Biochemist: The target is a bacterial four helix bundle protein: MSFRFQNFPVYSDIRLFIKGIFIITNKLPNQYQYDLGSQIKRAAISILLNLAEGCGKNSDKDFNRFIMISIGSIYETIACLDIALDNNLISKEVYQKFYDKAESIKKQLGGLSKKLKS

The starting design is a 72-residue minibinder: GKEALLREASELAQRVRGGDSELIGPALKVLRQIKNHPDTTDDEFFQAAAQVLTASNPDDDDLTDEEFLARV

Backbone model:
């Protein structure tokens, strides 16, 4: 039996996270939008694209592999946000909001991964 | 080519916005193909992503950026 990934609570959280990333990166100074901003957006979008790819697989092992790739994209997104914070491009308050949401998404994906391995 | 993928993503996003929620998966698959196409610019990819990602929650279009960020 296949799961429809859009019915997972984590789908809604990832969608909100990505749109929030677009909002904050579109406010970056122009000189940052085409390097750092683009990298943050790509990493954030990849969280969802890899989850969706995994949902289409025939086995729990293959699905789990893509969940782990999605988690990797979360780490890449956080690394880019660290750079933005260190360069004073986003406030500590904005950084913490997105960090906490990224951690929540990561925990939900980890739970799904654990369920697939059992 | 690239132009056909961009058109397909837009069409799928509109159908999802119109209620065909089962097309979210196919729309994301096309978005991955757009991402991987060698001729796709960053702007084309991000515009396609925005279309697909807003399709399942059209009521969010009524929110200001500040209102939306409060929900993140």
């Amino acid at each position: 039996m296949s799961f429809r990934f859009q019915n997972f609570p984590v789908y809604s959280d990832i969608r909100l996270f990505i749109k929030g990333i677009f909002i904050i990166t579109n406010k970056l100074p122009n000189q940052y939008q085409y390097d750092l901003g683009s990298q943050i957006k790509r990493a954030a979008i990849s969280i969802l694209l890899n989850l969706a790819e995994g949902c289409g697989k025939n086995s729990d092992k293959d699905f789990n592999r893509f969940i782990m790739i999605s988690i990797g994209s979360i780490y890449e997104t956080i690394a880019c946000l660290d750079i933005a914070l260190d360069n004073n491009l986003i406030s500590k308050e904005v950084y913490q909001k997105f960090y906490d949401k990224a951690e929540s998404i990561k925990k939900q994906l980890g739970g799904l991964s654990k369920k697939l391995k059992s | 080519g690239k132009e056909a993928l961009l058109r397909e993503a837009s069409e799928l996003a509109q159908r999802v916005r119109g209620g065909d929620s089962e097309l979210i998966g196919p729309a994301l698959k096309v978005l991955r193909q757009i991402k991987n196409h060698p001729d796709t610019t960053d702007d084309e990819f991000f515009q396609a992503a925005a279309q697909v990602l807003t399709a399942s929650n059209p009521d969010d279009d009524d929110l200001t950026d500040e209102e939306f960020l409060a929900r993140v």

How does it sit?

Structural biologist: Every structure and outcome here is computed, with no binding measured. The binder's second helix lays Leu28 against target Phe5, Leu48, Leu49 and Ala52. Its third gathers Phe45, Phe46 and Ala49 around target Ile45. Further along, binder Asn57 and Asp60 meet target Arg15, while binder Phe68 and Leu69 rest on target Ile23.

Biochemist: That design is our running best for the first step. Would tyrosine in place of Leu69 be preferred?

Structural biologist: No, the running best is predicted to bind better. Leucine touches target Gly20, Ile23, Ile24 and Phe98, with a backbone hydrogen bond to target Lys97. Tyrosine loses that bond and the Gly20 contact, and hydrogen bonds to target Tyr11 and Arg15 disappear elsewhere. The larger ring may shift the binder.

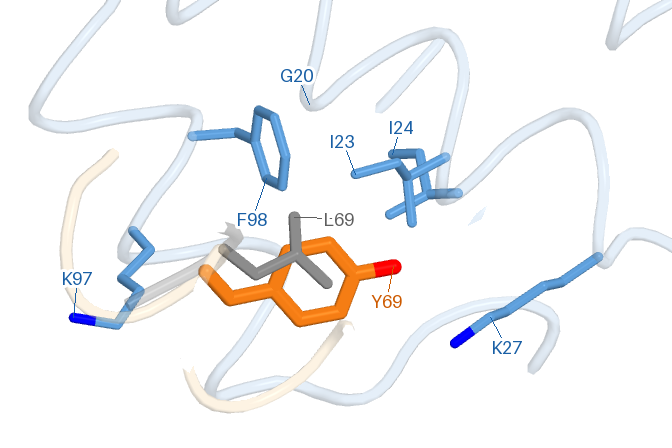
Tyrosine in place of Leu69 near target Ile23, Ile24 and Phe98, with the old side chain gray, the new one orange and target residues blue. Only one of the repeated predictions is pictured each time, with dashes for its possible hydrogen bonds; the text goes by what most predictions agree on, which may be fewer bonds.

Biochemist: Any binding penalty from leucine in place of Ala49?

Structural biologist: Yes, a predicted penalty. Alanine touches target Ile45. Leucine also reaches target Phe22, but binder Leu31 comes away from target Leu49. There may be too little room for the extra bulk.

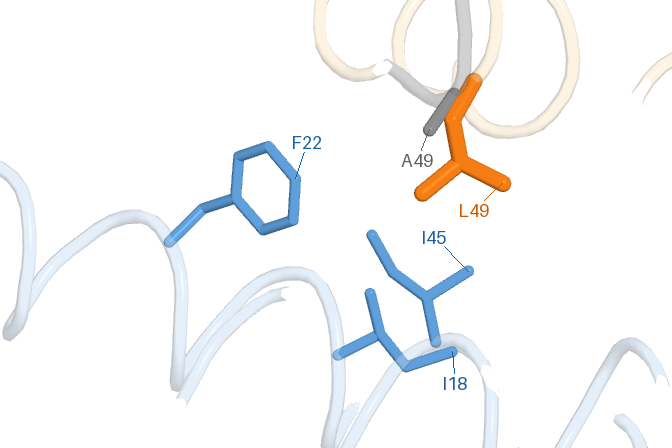
Leucine in place of Ala49, with target Ile18, Phe22 and Ile45.

Biochemist: If we put valine in place of Phe68, do we lose affinity?

Structural biologist: No, predicted affinity is kept. Valine gives up target Leu16 but still meets target Lys19 and Ile23, so the ring seems dispensable. A mutation that only ties is not carried forward.

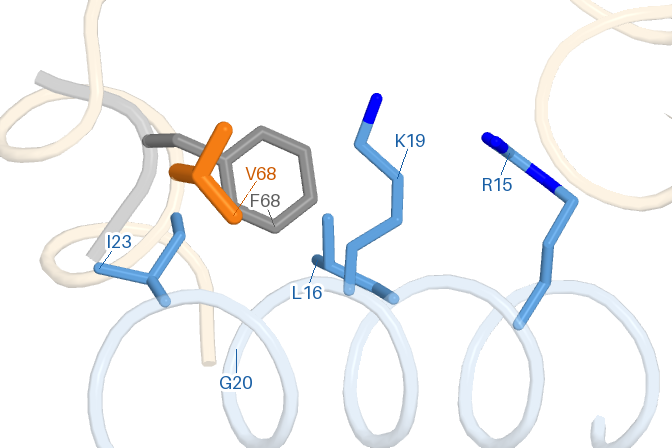
Valine in place of Phe68, with target Leu16, Lys19 and Ile23.

Biochemist: Is phenylalanine in place of Leu28 going to weaken binding?

Structural biologist: No, modelled binding is about equal. The ring keeps target Phe5, Leu48 and Ala52 and trades target Leu49 for Tyr11, apparently an even exchange.

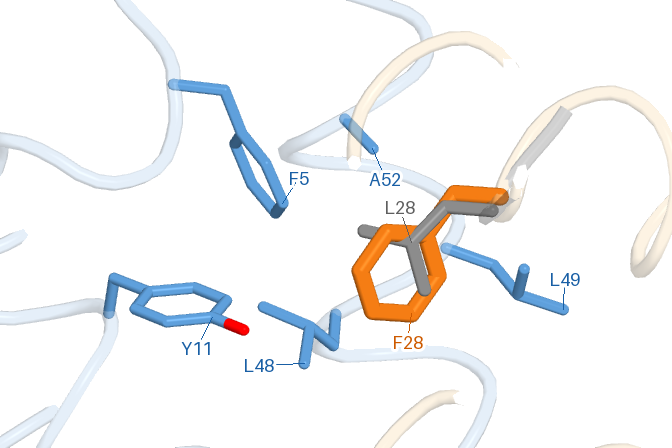
Phenylalanine in place of Leu28, with target Phe5, Tyr11 and Leu48.

Biochemist: Would valine in place of Ile24 be preferred over the running best?

Structural biologist: No, neither is predicted to bind better. The shorter side chain stays against target Gln6 and Tyr11 and lets go of target Phe5, a contact that seems to matter little.

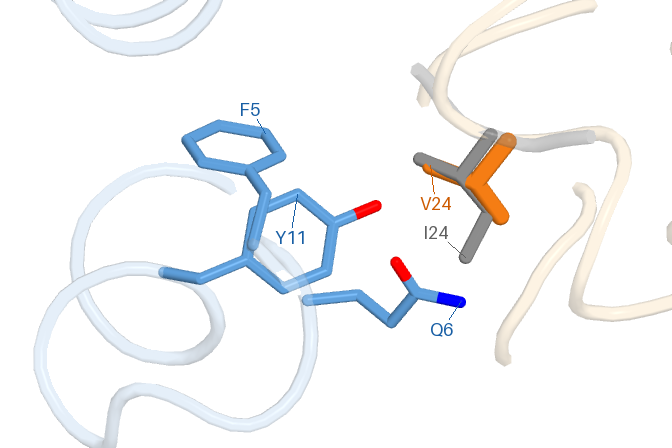
Valine in place of Ile24, with target Phe5, Gln6 and Tyr11.

Biochemist: Any penalty from glutamate in place of Asn57?

Structural biologist: None predicted, and no bonus either. This loop residue still lies against target Arg15 but loses its hydrogen bond to it. Despite the opposite charges, no salt bridge appears.

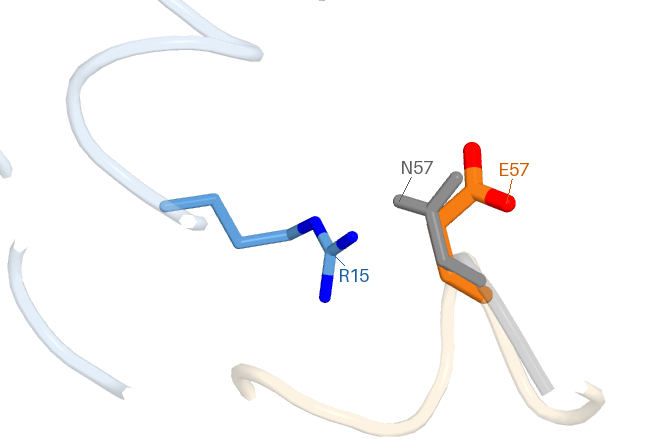
Glutamate in place of Asn57, with target Arg15.

Biochemist: With tryptophan in place of Ala49, do we lose affinity?

Structural biologist: Yes, predicted affinity falls sharply. Beyond target Ile45, tryptophan reaches target Ile18, Phe22, Leu48 and Leu49. But binder Leu28 loses target Leu48 and Ala52, and binder Ser21 loses its backbone hydrogen bond to target Gln6. The ring probably makes room by displacing the second helix.

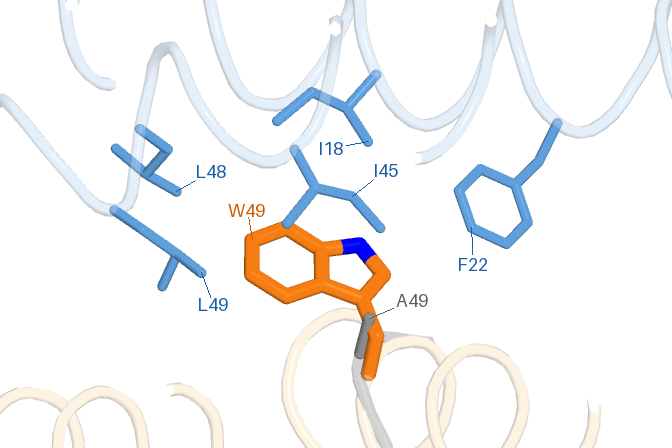
Tryptophan in place of Ala49, with target Ile18, Phe22 and Ile45.

Biochemist: Is the design with serine in place of Thr54 going to bind worse?

Structural biologist: No, it is predicted to bind better, and becomes the running best. The mutation removes a methyl group in the third helix and keeps the hydroxyl. Neither residue touches the target consistently, so the contacts don't explain the gain.

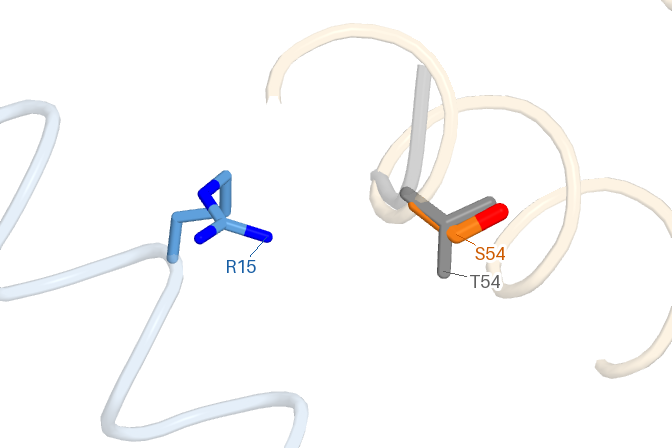
Serine in place of Thr54, with target Arg15.

Biochemist: Would adding glutamate in place of Asp60 be preferred?

Structural biologist: Yes, computed binding improves. Aspartate, in the fourth helix, forms a salt bridge with target Arg15. Glutamate, a methylene longer, bridges to target Lys19 too, and binder Ser54 gains a hydrogen bond to that lysine. These plausibly outweigh contacts lost with target Tyr11 and Lys97. The running best now carries Ser54 and Glu60.

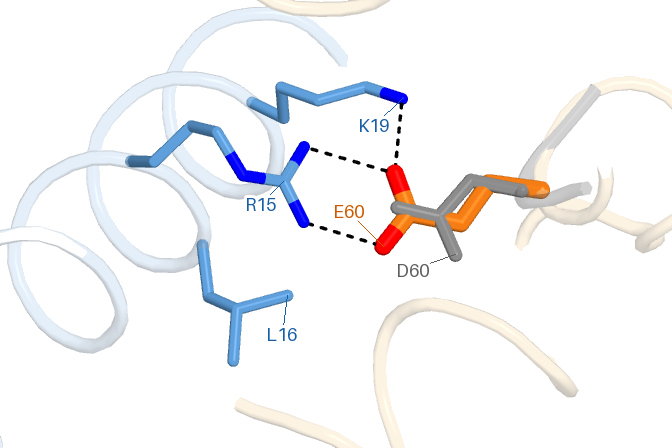
Glutamate in place of Asp60, with target Arg15 and Lys19.

Biochemist: Any penalty in the next step, leucine in place of Ser56?

Structural biologist: Yes, a large predicted one. This loop serine only grazes target Tyr11 and Arg15. Leucine settles against that arginine with a backbone hydrogen bond, while binder Leu53 loses the same interactions and binder Ile24 leaves target Tyr11. It appears to compete with its own neighbor.

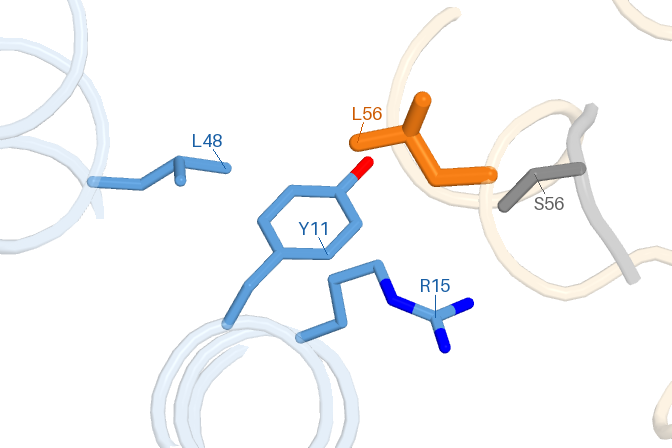
Leucine in place of Ser56, with target Tyr11, Arg15 and Leu48.

Biochemist: If we put phenylalanine in place of Arg32, does affinity fall?

Structural biologist: No, it is expected to hold. Arginine's hydrogen bond to target Asn50 and salt bridge to target Glu53 go. The ring rests on target Leu49 and Glu53, and binder Lys29 takes over the salt bridge, which may compensate.

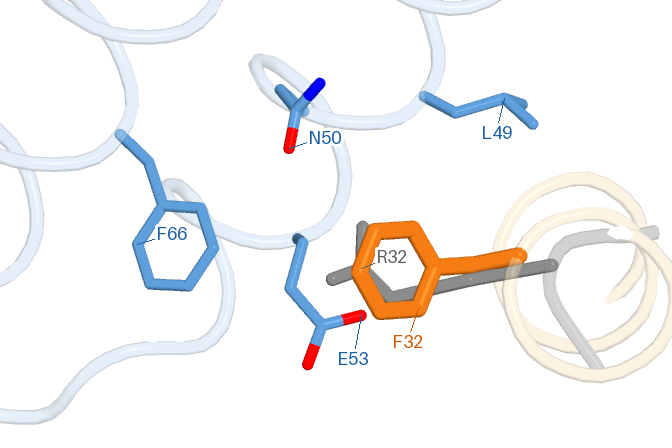
Phenylalanine in place of Arg32, with target Leu49, Asn50 and Glu53.

Biochemist: Is glutamate in place of Phe46 going to make binding worse?

Structural biologist: No, about equal in the prediction. Phenylalanine lies against target Phe22, Ser38, Lys41, Arg42 and Ile45. Of these, glutamate loses Ile45, but adds a hydrogen bond to Ser38 and a salt bridge to Arg42. Matching this positive patch may offset the lost ring.

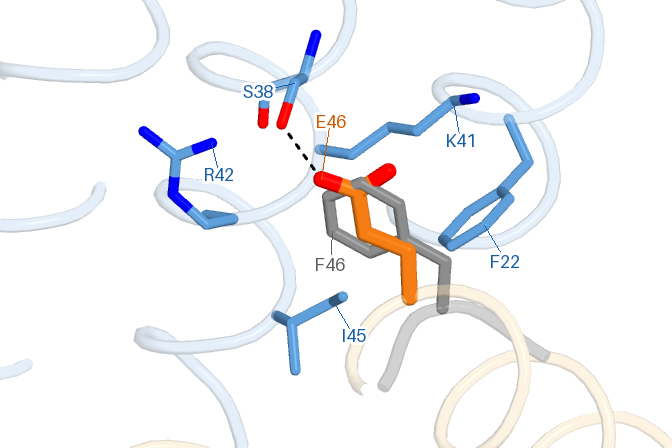
Glutamate in place of Phe46, with target Ser38, Lys41 and Arg42.

Biochemist: Would leucine in place of Phe45 be preferred?

Structural biologist: No, neither has a predicted edge. Both touch target Ile45, with leucine meeting target Arg42 instead of Leu49. Binder Lys35 picks up that target leucine, perhaps covering the loss.

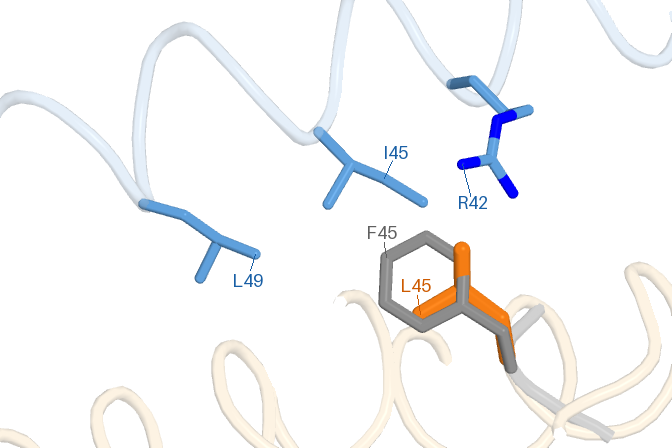
Leucine in place of Phe45, with target Arg42, Ile45 and Leu49.

Biochemist: Any binding penalty from lysine in place of Ala49?

Structural biologist: Yes, a severe one is predicted. The binder can no longer be placed reliably, so there are no new contacts to interpret. Alanine faces target Ile45, and a long, charged side chain presumably suits that tight, hydrophobic spot poorly.

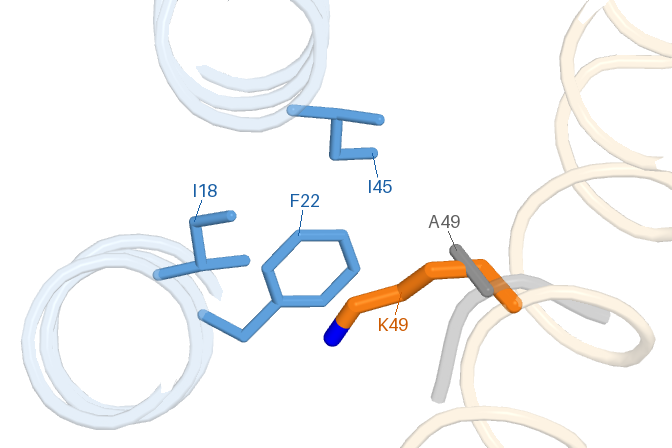
Lysine in place of Ala49, with target Ile18, Phe22 and Ile45.

Biochemist: Do we lose affinity with glutamate in place of Leu28?

Structural biologist: No, computed affinity is kept. Glutamate leaves target Phe5 and Leu49 but stays on target Leu48 and Ala52. A new hydrogen bond to target Tyr11 may make its charge tolerable.

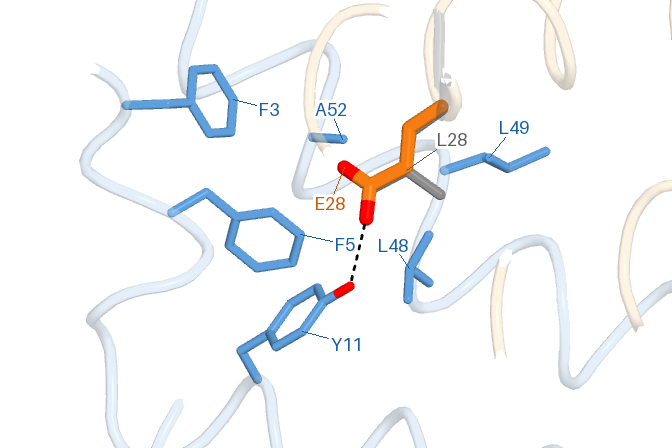
Glutamate in place of Leu28, with target Tyr11, Leu48 and Ala52.

Biochemist: Is asparagine in place of Arg71 going to weaken binding?

Structural biologist: No, the two should bind about equally, as modelled. Either residue, in the fifth helix, just brushes target Leu16, so little seems to be at stake.

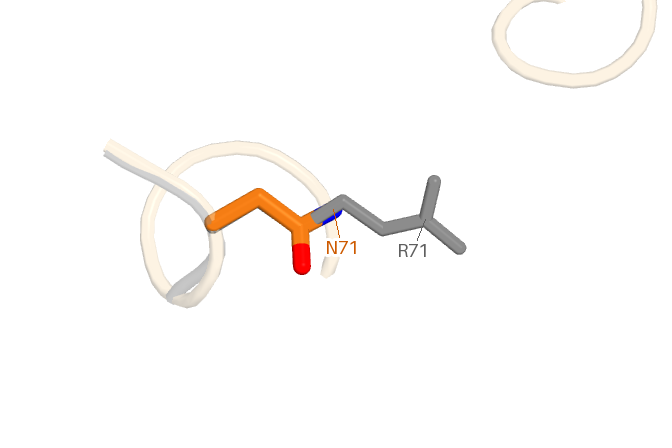
Asparagine in place of Arg71, with no target residue near enough to draw.

Biochemist: Would lysine in place of Val72 be preferred over the running best?

Structural biologist: No, the running best has the better predicted binding. The terminal valine sits on target Phe98 and makes a backbone hydrogen bond to target Lys101. Lysine loses both interactions, possibly repelled by that like charge, and binder Asp65 loses its salt bridge to target Lys27.

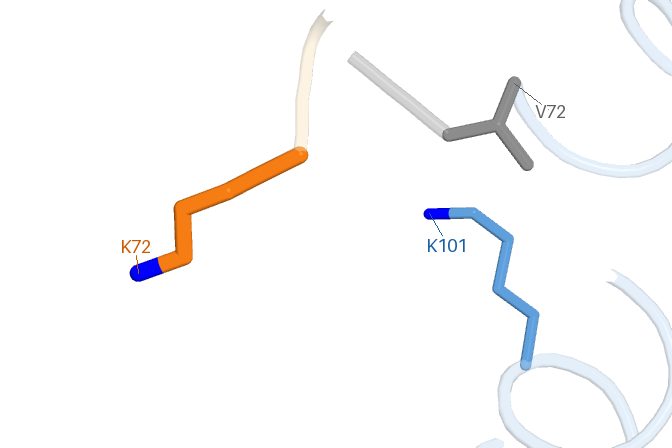
Lysine in place of Val72 near target Lys101, with the old binder laid onto the new pose.

Biochemist: Any penalty from arginine in place of Phe46?

Structural biologist: Yes, modelled binding weakens. Arginine keeps target Phe22 and Lys41 but loses target Ser38, Arg42 and Ile45, and brings a positive charge close to that lysine. Since glutamate is tolerated here, repulsion is a likely cause.

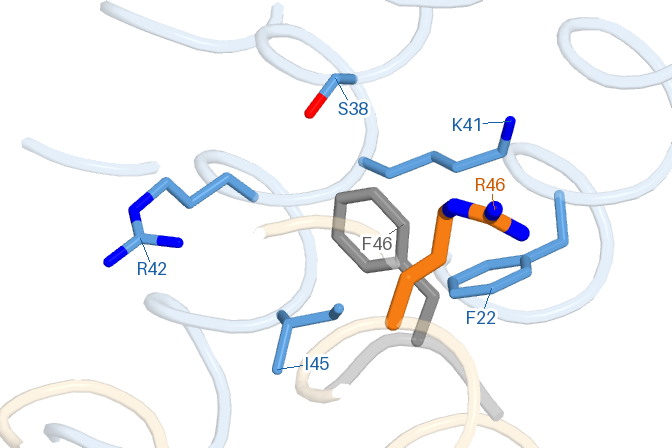
Arginine in place of Phe46, with target Phe22, Lys41 and Arg42.

Biochemist: If we put glutamine in place of Phe68, do we lose affinity?

Structural biologist: No, predicted affinity holds. Like valine, glutamine drops target Leu16 and keeps target Lys19 and Ile23, suggesting this position needn't even be hydrophobic.

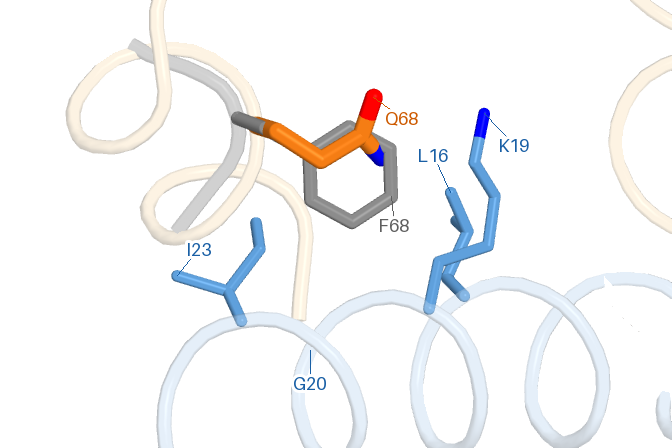
Glutamine in place of Phe68, with target Leu16, Lys19 and Ile23.

Biochemist: Which design comes out best overall?

Structural biologist: The one with serine in place of Thr54 and glutamate in place of Asp60. It is predicted to bind better than the start, with a confidently modelled interface. Its sequence is: GKEALLREASELAQRVRGGDSELIGPALKVLRQIKNHPDTTDDEFFQAAAQVLSASNPDEDDLTDEEFLARV

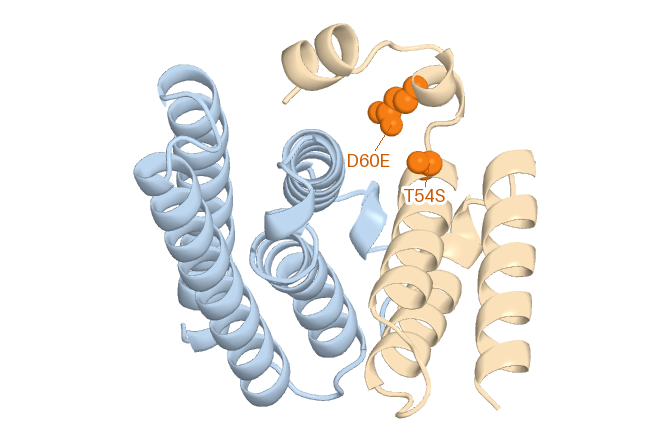
The final complex, with the target pale blue, the binder pale orange, and binder Ser54 and Glu60 as orange spheres.

Biochemist: So what does this target want from a binder?

Structural biologist: The predictions favor snug hydrophobic packing bordered by acidic side chains. That means a small residue at binder position 49 against target Ile45, with binder Leu69 and Val72 against target Phe98. They favor serine at binder position 54 and glutamate at 60, long enough to reach both target Arg15 and Lys19.

Other binder contacts allow more choice: leucine, phenylalanine or glutamate at 28, phenylalanine or glutamate at 46, and the alternatives tried at 24, 32, 45, 57 and 68. The predictions argue against bulk at binder positions 49 and 56, tyrosine at 69, and positive charge at 46 or 72, beside the target's lysines. Above all, they discourage a side chain that wins new contacts at its neighbors' expense.